Engineer: The binder covers a patch of helices and loops on a RidA family protein, where small hydrophobic side chains lie among acidic ones.

The target: MSAKPPLSPARVVGNLVFTSGQLARGADGAIVAGGIEAQAKQVMANLAEVLADNGCTPADVVKVTAWLTDASYGAAFNAAYREVFGEPYPARSTVVSGLLAPDALIEVEAIALKP

The starting minibinder: DEEDRSFVTVAGIIFDAFLRAARARGASEAEIAEARAAFDAFLKNARTVRDPKTGRPRRYTKKPPASLRELRRLARKFKNKGMEALLSRYERLR

This is the structural model for those sequences.
């Protein structure tokens, strides 16, 4: 088993929950197959799960930051994003960037305000 | 309705995570079936219903439905924080 990375899945400060960046890792820990559509769906599910573990849902998120490895991935990201977020949408930054994990196309983090 | 769609999607994600965790903690197939039935009933009750006299949305009557109590019991039995958070969020929206 590989060494645990030096990060928490989330940190709680007062009412605020800060998640680590979520990658499209499935149950086996690998980046899921199927390109950006599959990875975006998995990232949103992983984000929702980390939030839930900390007493929040996506409805409690106030800020999202997303990194995509290619600008053409925006539409697929927005489609998956709409499946877990609704009005009022979080504030959001979305940028093109390389990612450290091999095969990863998308990384997303969130800040939530606990109810 | 966008709020209803995202709620249903998020609820499904959290419930799937709950089932995985419950199985890992030794939940029987009977308990899994019980949880599924309660979740399906919960989703039916969670959707917005409009008051025919005022037109305002409402989600529950005064008494919580049995499905919500059953899900909370199962979430506590299997120590699942995510499911408890979902149920608490839903109750606050009333």
């Amino acid at each position: 088993m590989s060494a645990k990375p030096p990060l928490s899945p989330a940190r709680v400060v007062g009412n605020l929950v800060f998640t680590s960046g979520q990658l499209a890792r499935g149950a086996d820990g690998a980046i899921v197959a199927g390109g950006i559509e599959a990875q975006a769906k998995q990232v949103m599910a992983n984000l929702a799960e980390v939030l839930a573990d900390n007493g929040c849902t996506p409805a409690d998120v106030v800020k999202v930051t997303a990194w995509l490895t290619d600008a053409s991935y925006g539409a697929a990201f927005n489609a998956a994003y709409r499946e877990v977020f609704g009005e009022p949408y979080p504030a959001r930054s979305t940028v093109v960037s390389g990612l450290l994990a091999p095969d990863a196309l998308i990384e997303v983090e969130a800040i939530a305000l606990k109810p | 309705d966008e709020e209803d769609r995202s709620f249903v999607t998020v609820a499904g994600i959290i419930f799937d995570a709950f089932l995985r965790a419950a199985r890992a903690r030794g939940a029987s197939e009977a308990e899994i079936a019980e949880a599924r039935a309660a979740f399906d009933a919960f989703l039916k009750n969670a959707r917005t219903v409009r008051d025919p006299k005022t037109g305002r949305p409402r989600r529950y009557t005064k008494k919580p439905p049995a499905s919500l109590r059953e899900l909370r019991r199962l979430a506590r039995k299997f120590k699942n924080k995510g499911m408890e958070a979902l149920l608490s969020r839903y109750e606050r929206l009333r």

How do they meet?

Analyst: The binder's helix 1 crosses target Ala45, Ala48, Ala52, Pro58 and Val84, while helix 4 lies along target Gly55 to Asp60. All structures and binding effects here are computed, not measured. Each trial is compared with the baseline, the best design so far.

Engineer: What does S6N+T9L+R20L do?

Analyst: Predicted affinity falls. In the baseline, binder Ser6 touches target Val84, Thr9 hydrogen-bonds to target Glu83's backbone, and Arg20 pairs with target Glu49. The variant has no reliable placement. Leucine side chains can make neither polar contact, which may contribute.

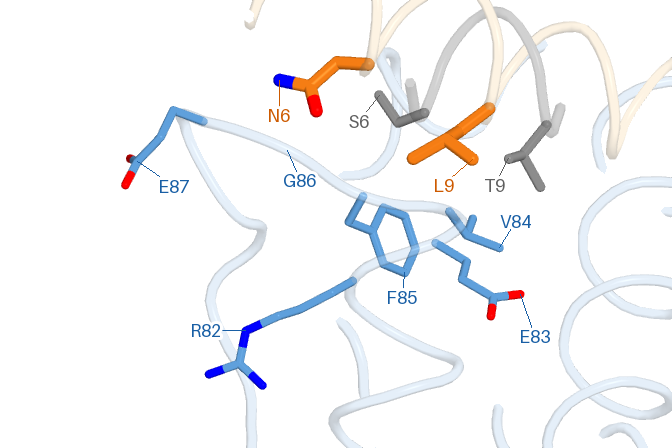
S6N+T9L near target Glu83 and Val84, with old side chains gray, new ones orange and target residues blue. The close-ups each come from a single predicted structure, whose polar contacts are dashed; some don't hold up in repeat predictions, and the text doesn't count them.

Engineer: And I14F+A17N+L86S?

Analyst: It is a poorer predicted binder. Binder Ile14 and Ala17 rest against target Ala52 and Glu49, and Leu86 grazes target Thr57. The replacements' contacts are uncertain, so no single change can be blamed.

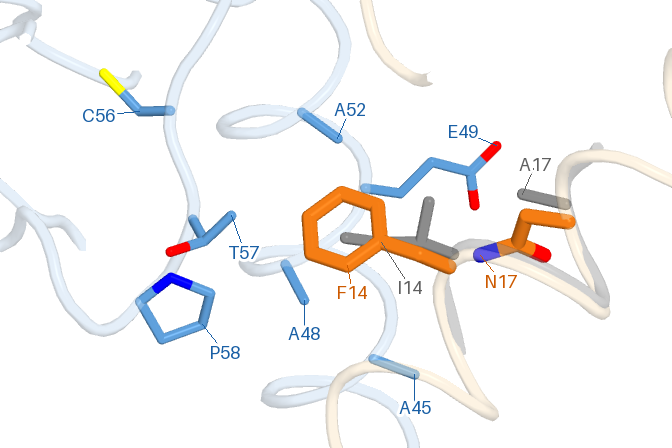
I14F+A17N near target Glu49 and Ala52.

Engineer: How about E3Y+A17H?

Analyst: Computed binding goes up, making this the baseline. Binder His17 keeps alanine's contact with target Glu49 and adds packing and a hydrogen bond to target Asp53. Binder Ile14 also gains target Thr57. Position 3 only brushes target Glu87 before and after, so histidine's reach is a plausible explanation, though neither change is isolated.

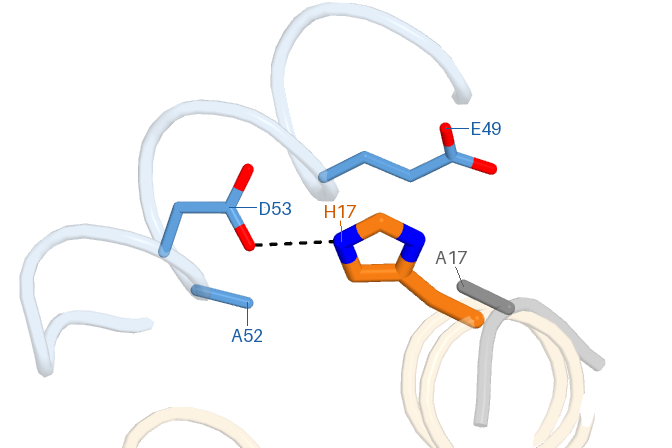
A17H with target Glu49, Ala52 and Asp53.

Engineer: What happens with A85M?

Analyst: Predicted affinity falls sharply. Binder Ala85 nestles against the target loop at Gly55 and Cys56, and with methionine no dependable complex emerges. Probably a methyl group fits this close to the loop while a long side chain does not.

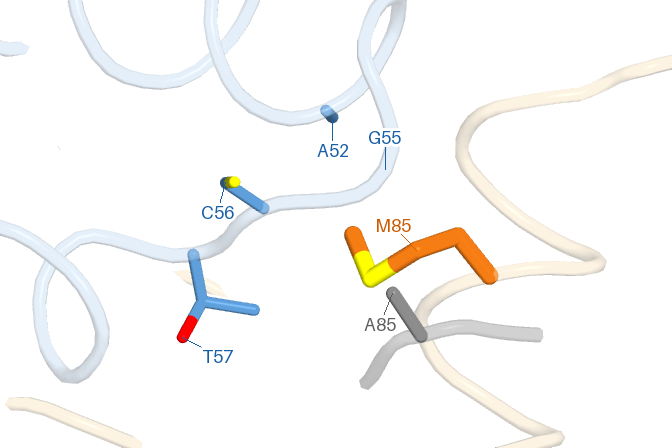
A85M beside target Gly55 and Cys56.

Engineer: And T9D?

Analyst: It is predicted to impair binding severely. Binder Thr9 packs against target Glu83 and hydrogen-bonds to it. The variant cannot be placed with confidence, but aspartate would put a negative charge beside that glutamate, suggesting repulsion.

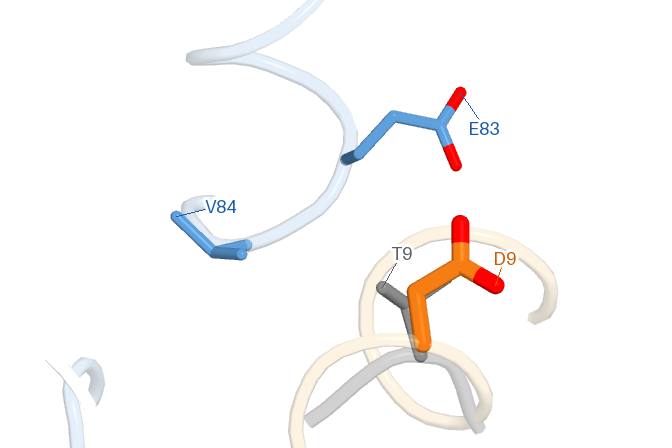
T9D beside target Glu83 and Val84.

Engineer: What about V10A?

Analyst: Predicted affinity rises, and the change is carried forward. Valine touches target Pro58 and Val84, whereas alanine keeps only Pro58. However, binder Leu86 now settles against target Thr57, so the smaller side chain may let the helices seat more closely.

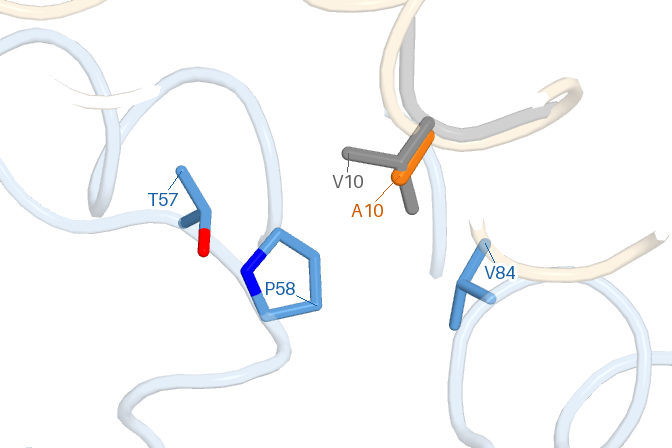
V10A with target Thr57, Pro58 and Val84.

Engineer: How does A10V+L86E+R92I fare?

Analyst: Computed binding goes down steeply, and the bound arrangement is unclear. Besides restoring valine by target Pro58, this puts a charge where binder Leu86 meets target Thr57 and replaces binder Arg92, which skims target Pro115. Burying that charge could be costly.

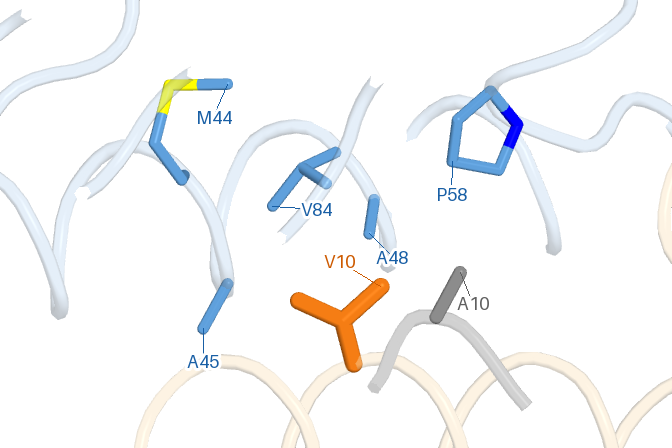
A10V near target Ala48, Pro58 and Val84.

Engineer: And E2D+R76K?

Analyst: Predicted affinity is about the same, so the baseline stays. Neither original residue holds a steady contact. Binder Asp2 just grazes target Tyr89, and Lys76 stays unengaged. Binder Ser6 gains a hydrogen bond to target Gly86's backbone, perhaps offsetting contacts that binder Arg5 and Thr9 lose with target Glu83.

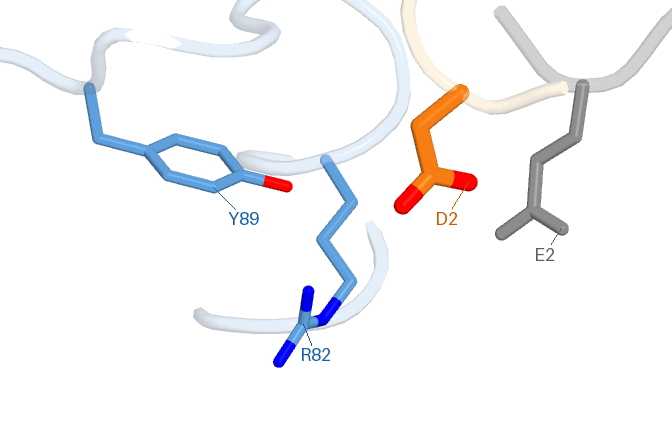
E2D with target Arg82 and Tyr89.

Engineer: What comes of A10W+H17R+L86Q?

Analyst: It is a much poorer predicted binder. The baseline residues contact target Pro58, Glu49, Asp53 and Thr57, while the variant finds no convincing fit. Tryptophan may be too bulky beside Pro58, although the other changes could also matter.

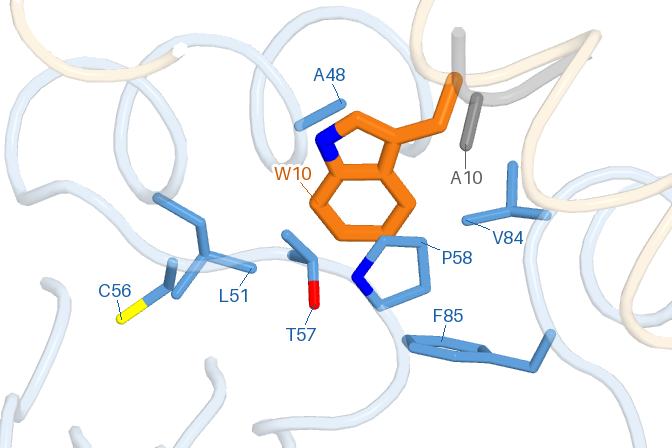
A10W near target Pro58, Val84 and Phe85.

Engineer: And S6D+R92K?

Analyst: Predicted affinity is far lower. Binder Ser6 lies against target Val84 and Phe85, and Arg92 lightly touches target Pro115. The new contacts are unresolved, but aspartate may be unwelcome so near target Glu83.

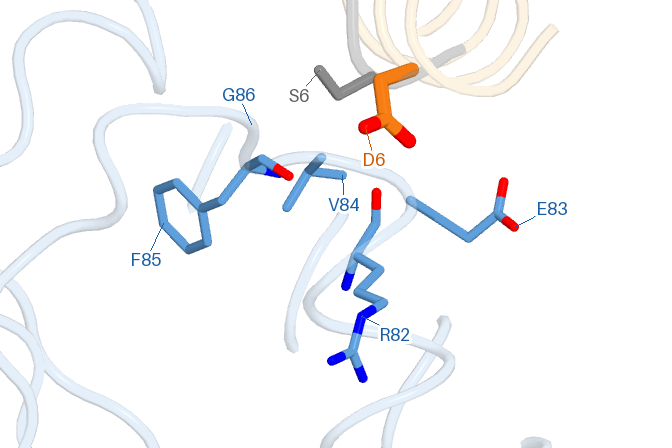
S6D near target Glu83, Val84 and Phe85.

Engineer: What does E2D+P64L+L68F do?

Analyst: It is predicted to improve binding, and all three changes join the baseline. None of these positions steadily touches the target before or after. Elsewhere, binder Ser6 gains a hydrogen bond to target Gly86's backbone and binder Arg50 meets target Glu87, while binder Thr9 loses a hydrogen bond to target Glu83. The contacts offer no direct explanation.

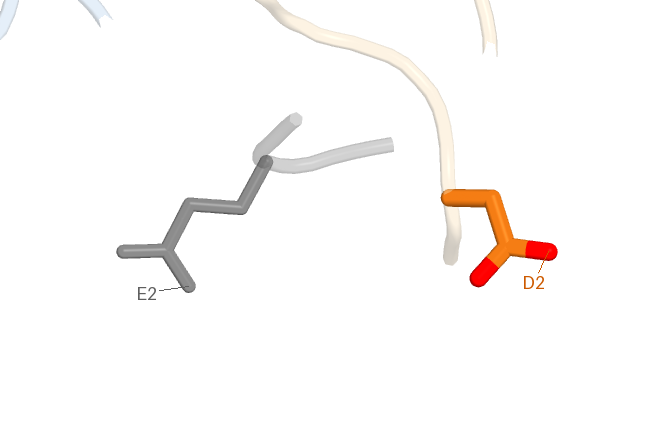
E2D, with no target residue close enough to draw.

Engineer: How about R5N+H17K+R50Y?

Analyst: Computed binding goes down a long way, with no trustworthy placement. The changes replace binder Arg5, salt-bridged to target Glu83, His17, bonded to target Asp53, and Arg50, resting on target Glu87. Removing two arginines plausibly weakens attraction to this acidic surface.

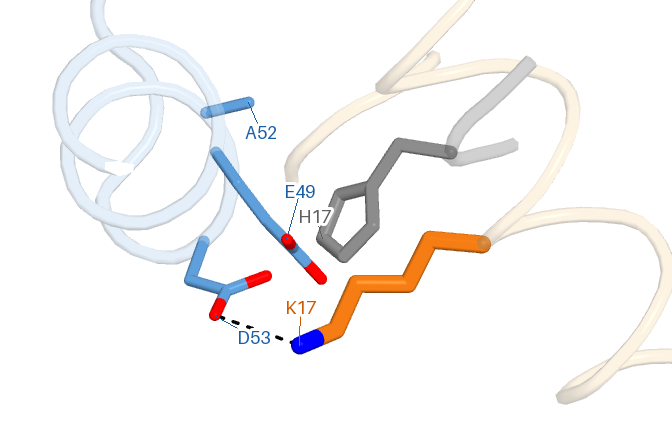
H17K with target Glu49, Ala52 and Asp53.

Engineer: And I13A+L86K?

Analyst: Predicted affinity falls heavily. Binder Ile13 covers target Ala45 and Ala48, and Leu86 covers target Thr57. Where the variant sits is uncertain, but alanine could leave a gap and lysine could bring charge into a packed spot.

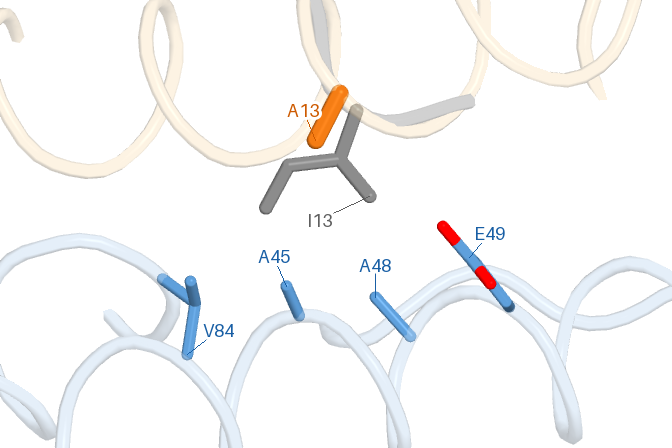
I13A near target Ala45 and Ala48.

Engineer: What about R5M+A10S?

Analyst: This is a far poorer predicted binder. Binder Met5 only brushes target Glu83, where arginine forms a salt bridge. Binder Ser10 keeps target Pro58 and adds a hydrogen bond to target Val84's backbone, but binder Ile14 loses target Ala52. The new bond apparently cannot make up for the losses.

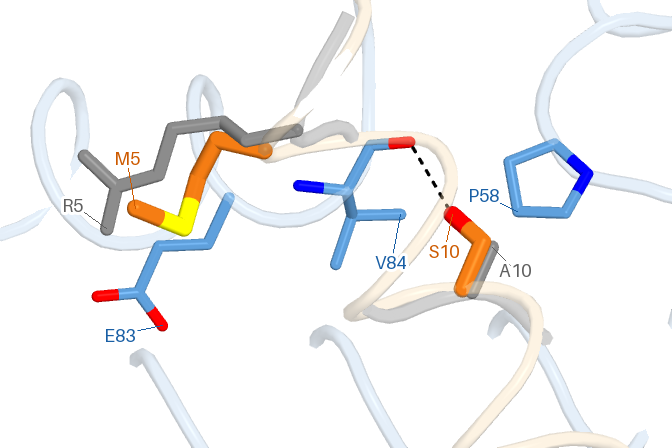
R5M+A10S with target Pro58, Glu83 and Val84.

Engineer: What happens with A85L?

Analyst: Predicted affinity is much lower. Alanine's fit against target Gly55 and Cys56 gives way to an ill-defined complex. As with methionine, crowding is the likely cause.

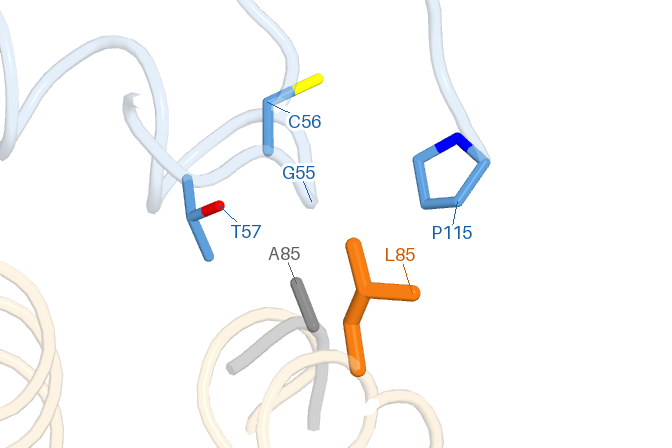
A85L beside target Gly55, Cys56 and Thr57.

Engineer: And R20D+L86I+R89K?

Analyst: Together they are predicted to impair binding greatly. Binder Arg20 and Arg89 form salt bridges with target Glu49 and Asp60, and binder Leu86 contacts target Thr57. The variant's geometry is in doubt. Aspartate may repel Glu49, but the two conservative changes cannot be assumed harmless.

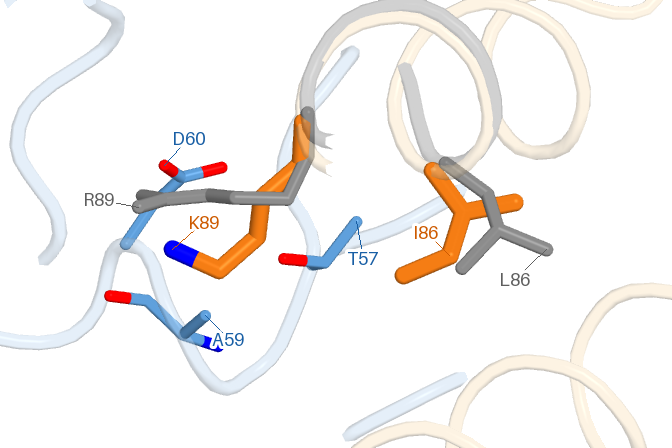
L86I+R89K with target Thr57, Ala59 and Asp60.

Engineer: Which design is best overall?

Analyst: The one carrying E2D+E3Y+V10A+A17H+P64L+L68F. It is a far better predicted binder than the start, with a confidently modelled interface.

Its sequence: DDYDRSFVTAAGIIFDHFLRAARARGASEAEIAEARAAFDAFLKNARTVRDPKTGRPRRYTKKLPASFRELRRLARKFKNKGMEALLSRYERLR

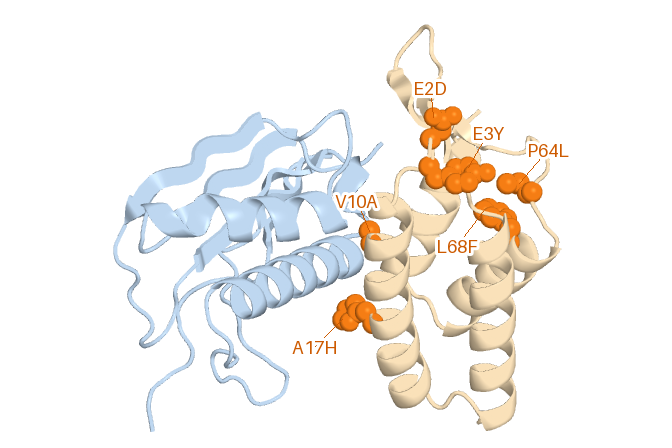
The whole final complex, with the target pale blue, the binder pale orange and side chains that differ from the start as orange spheres.

Engineer: So what does this target want from a binder?

Analyst: The predictions favor close hydrophobic packing bordered by positive charge. They favor alanine at binder positions 10 and 85, facing target Pro58 and the Gly55 loop, and single changes support both. Larger nonpolar side chains fill out the contact: binder Ile13 on target Ala45 and Ala48, Ile14 on target Ala52, and Leu86 on target Thr57.

Around them, the favored design pairs binder Arg5, Arg20 and Arg89 with target Glu83, Glu49 and Asp60. Binder His17 hydrogen-bonds to target Asp53, and the small hydroxyl-bearing Ser6 and Thr9 of the binder bond to the target backbone. Most of these preferences rest on combined changes and are less certain. The predictions argue against bulk at binder positions 10 and 85, acidic residues at 6, 9 and 20, polar replacements at 86, and giving up the salt bridges.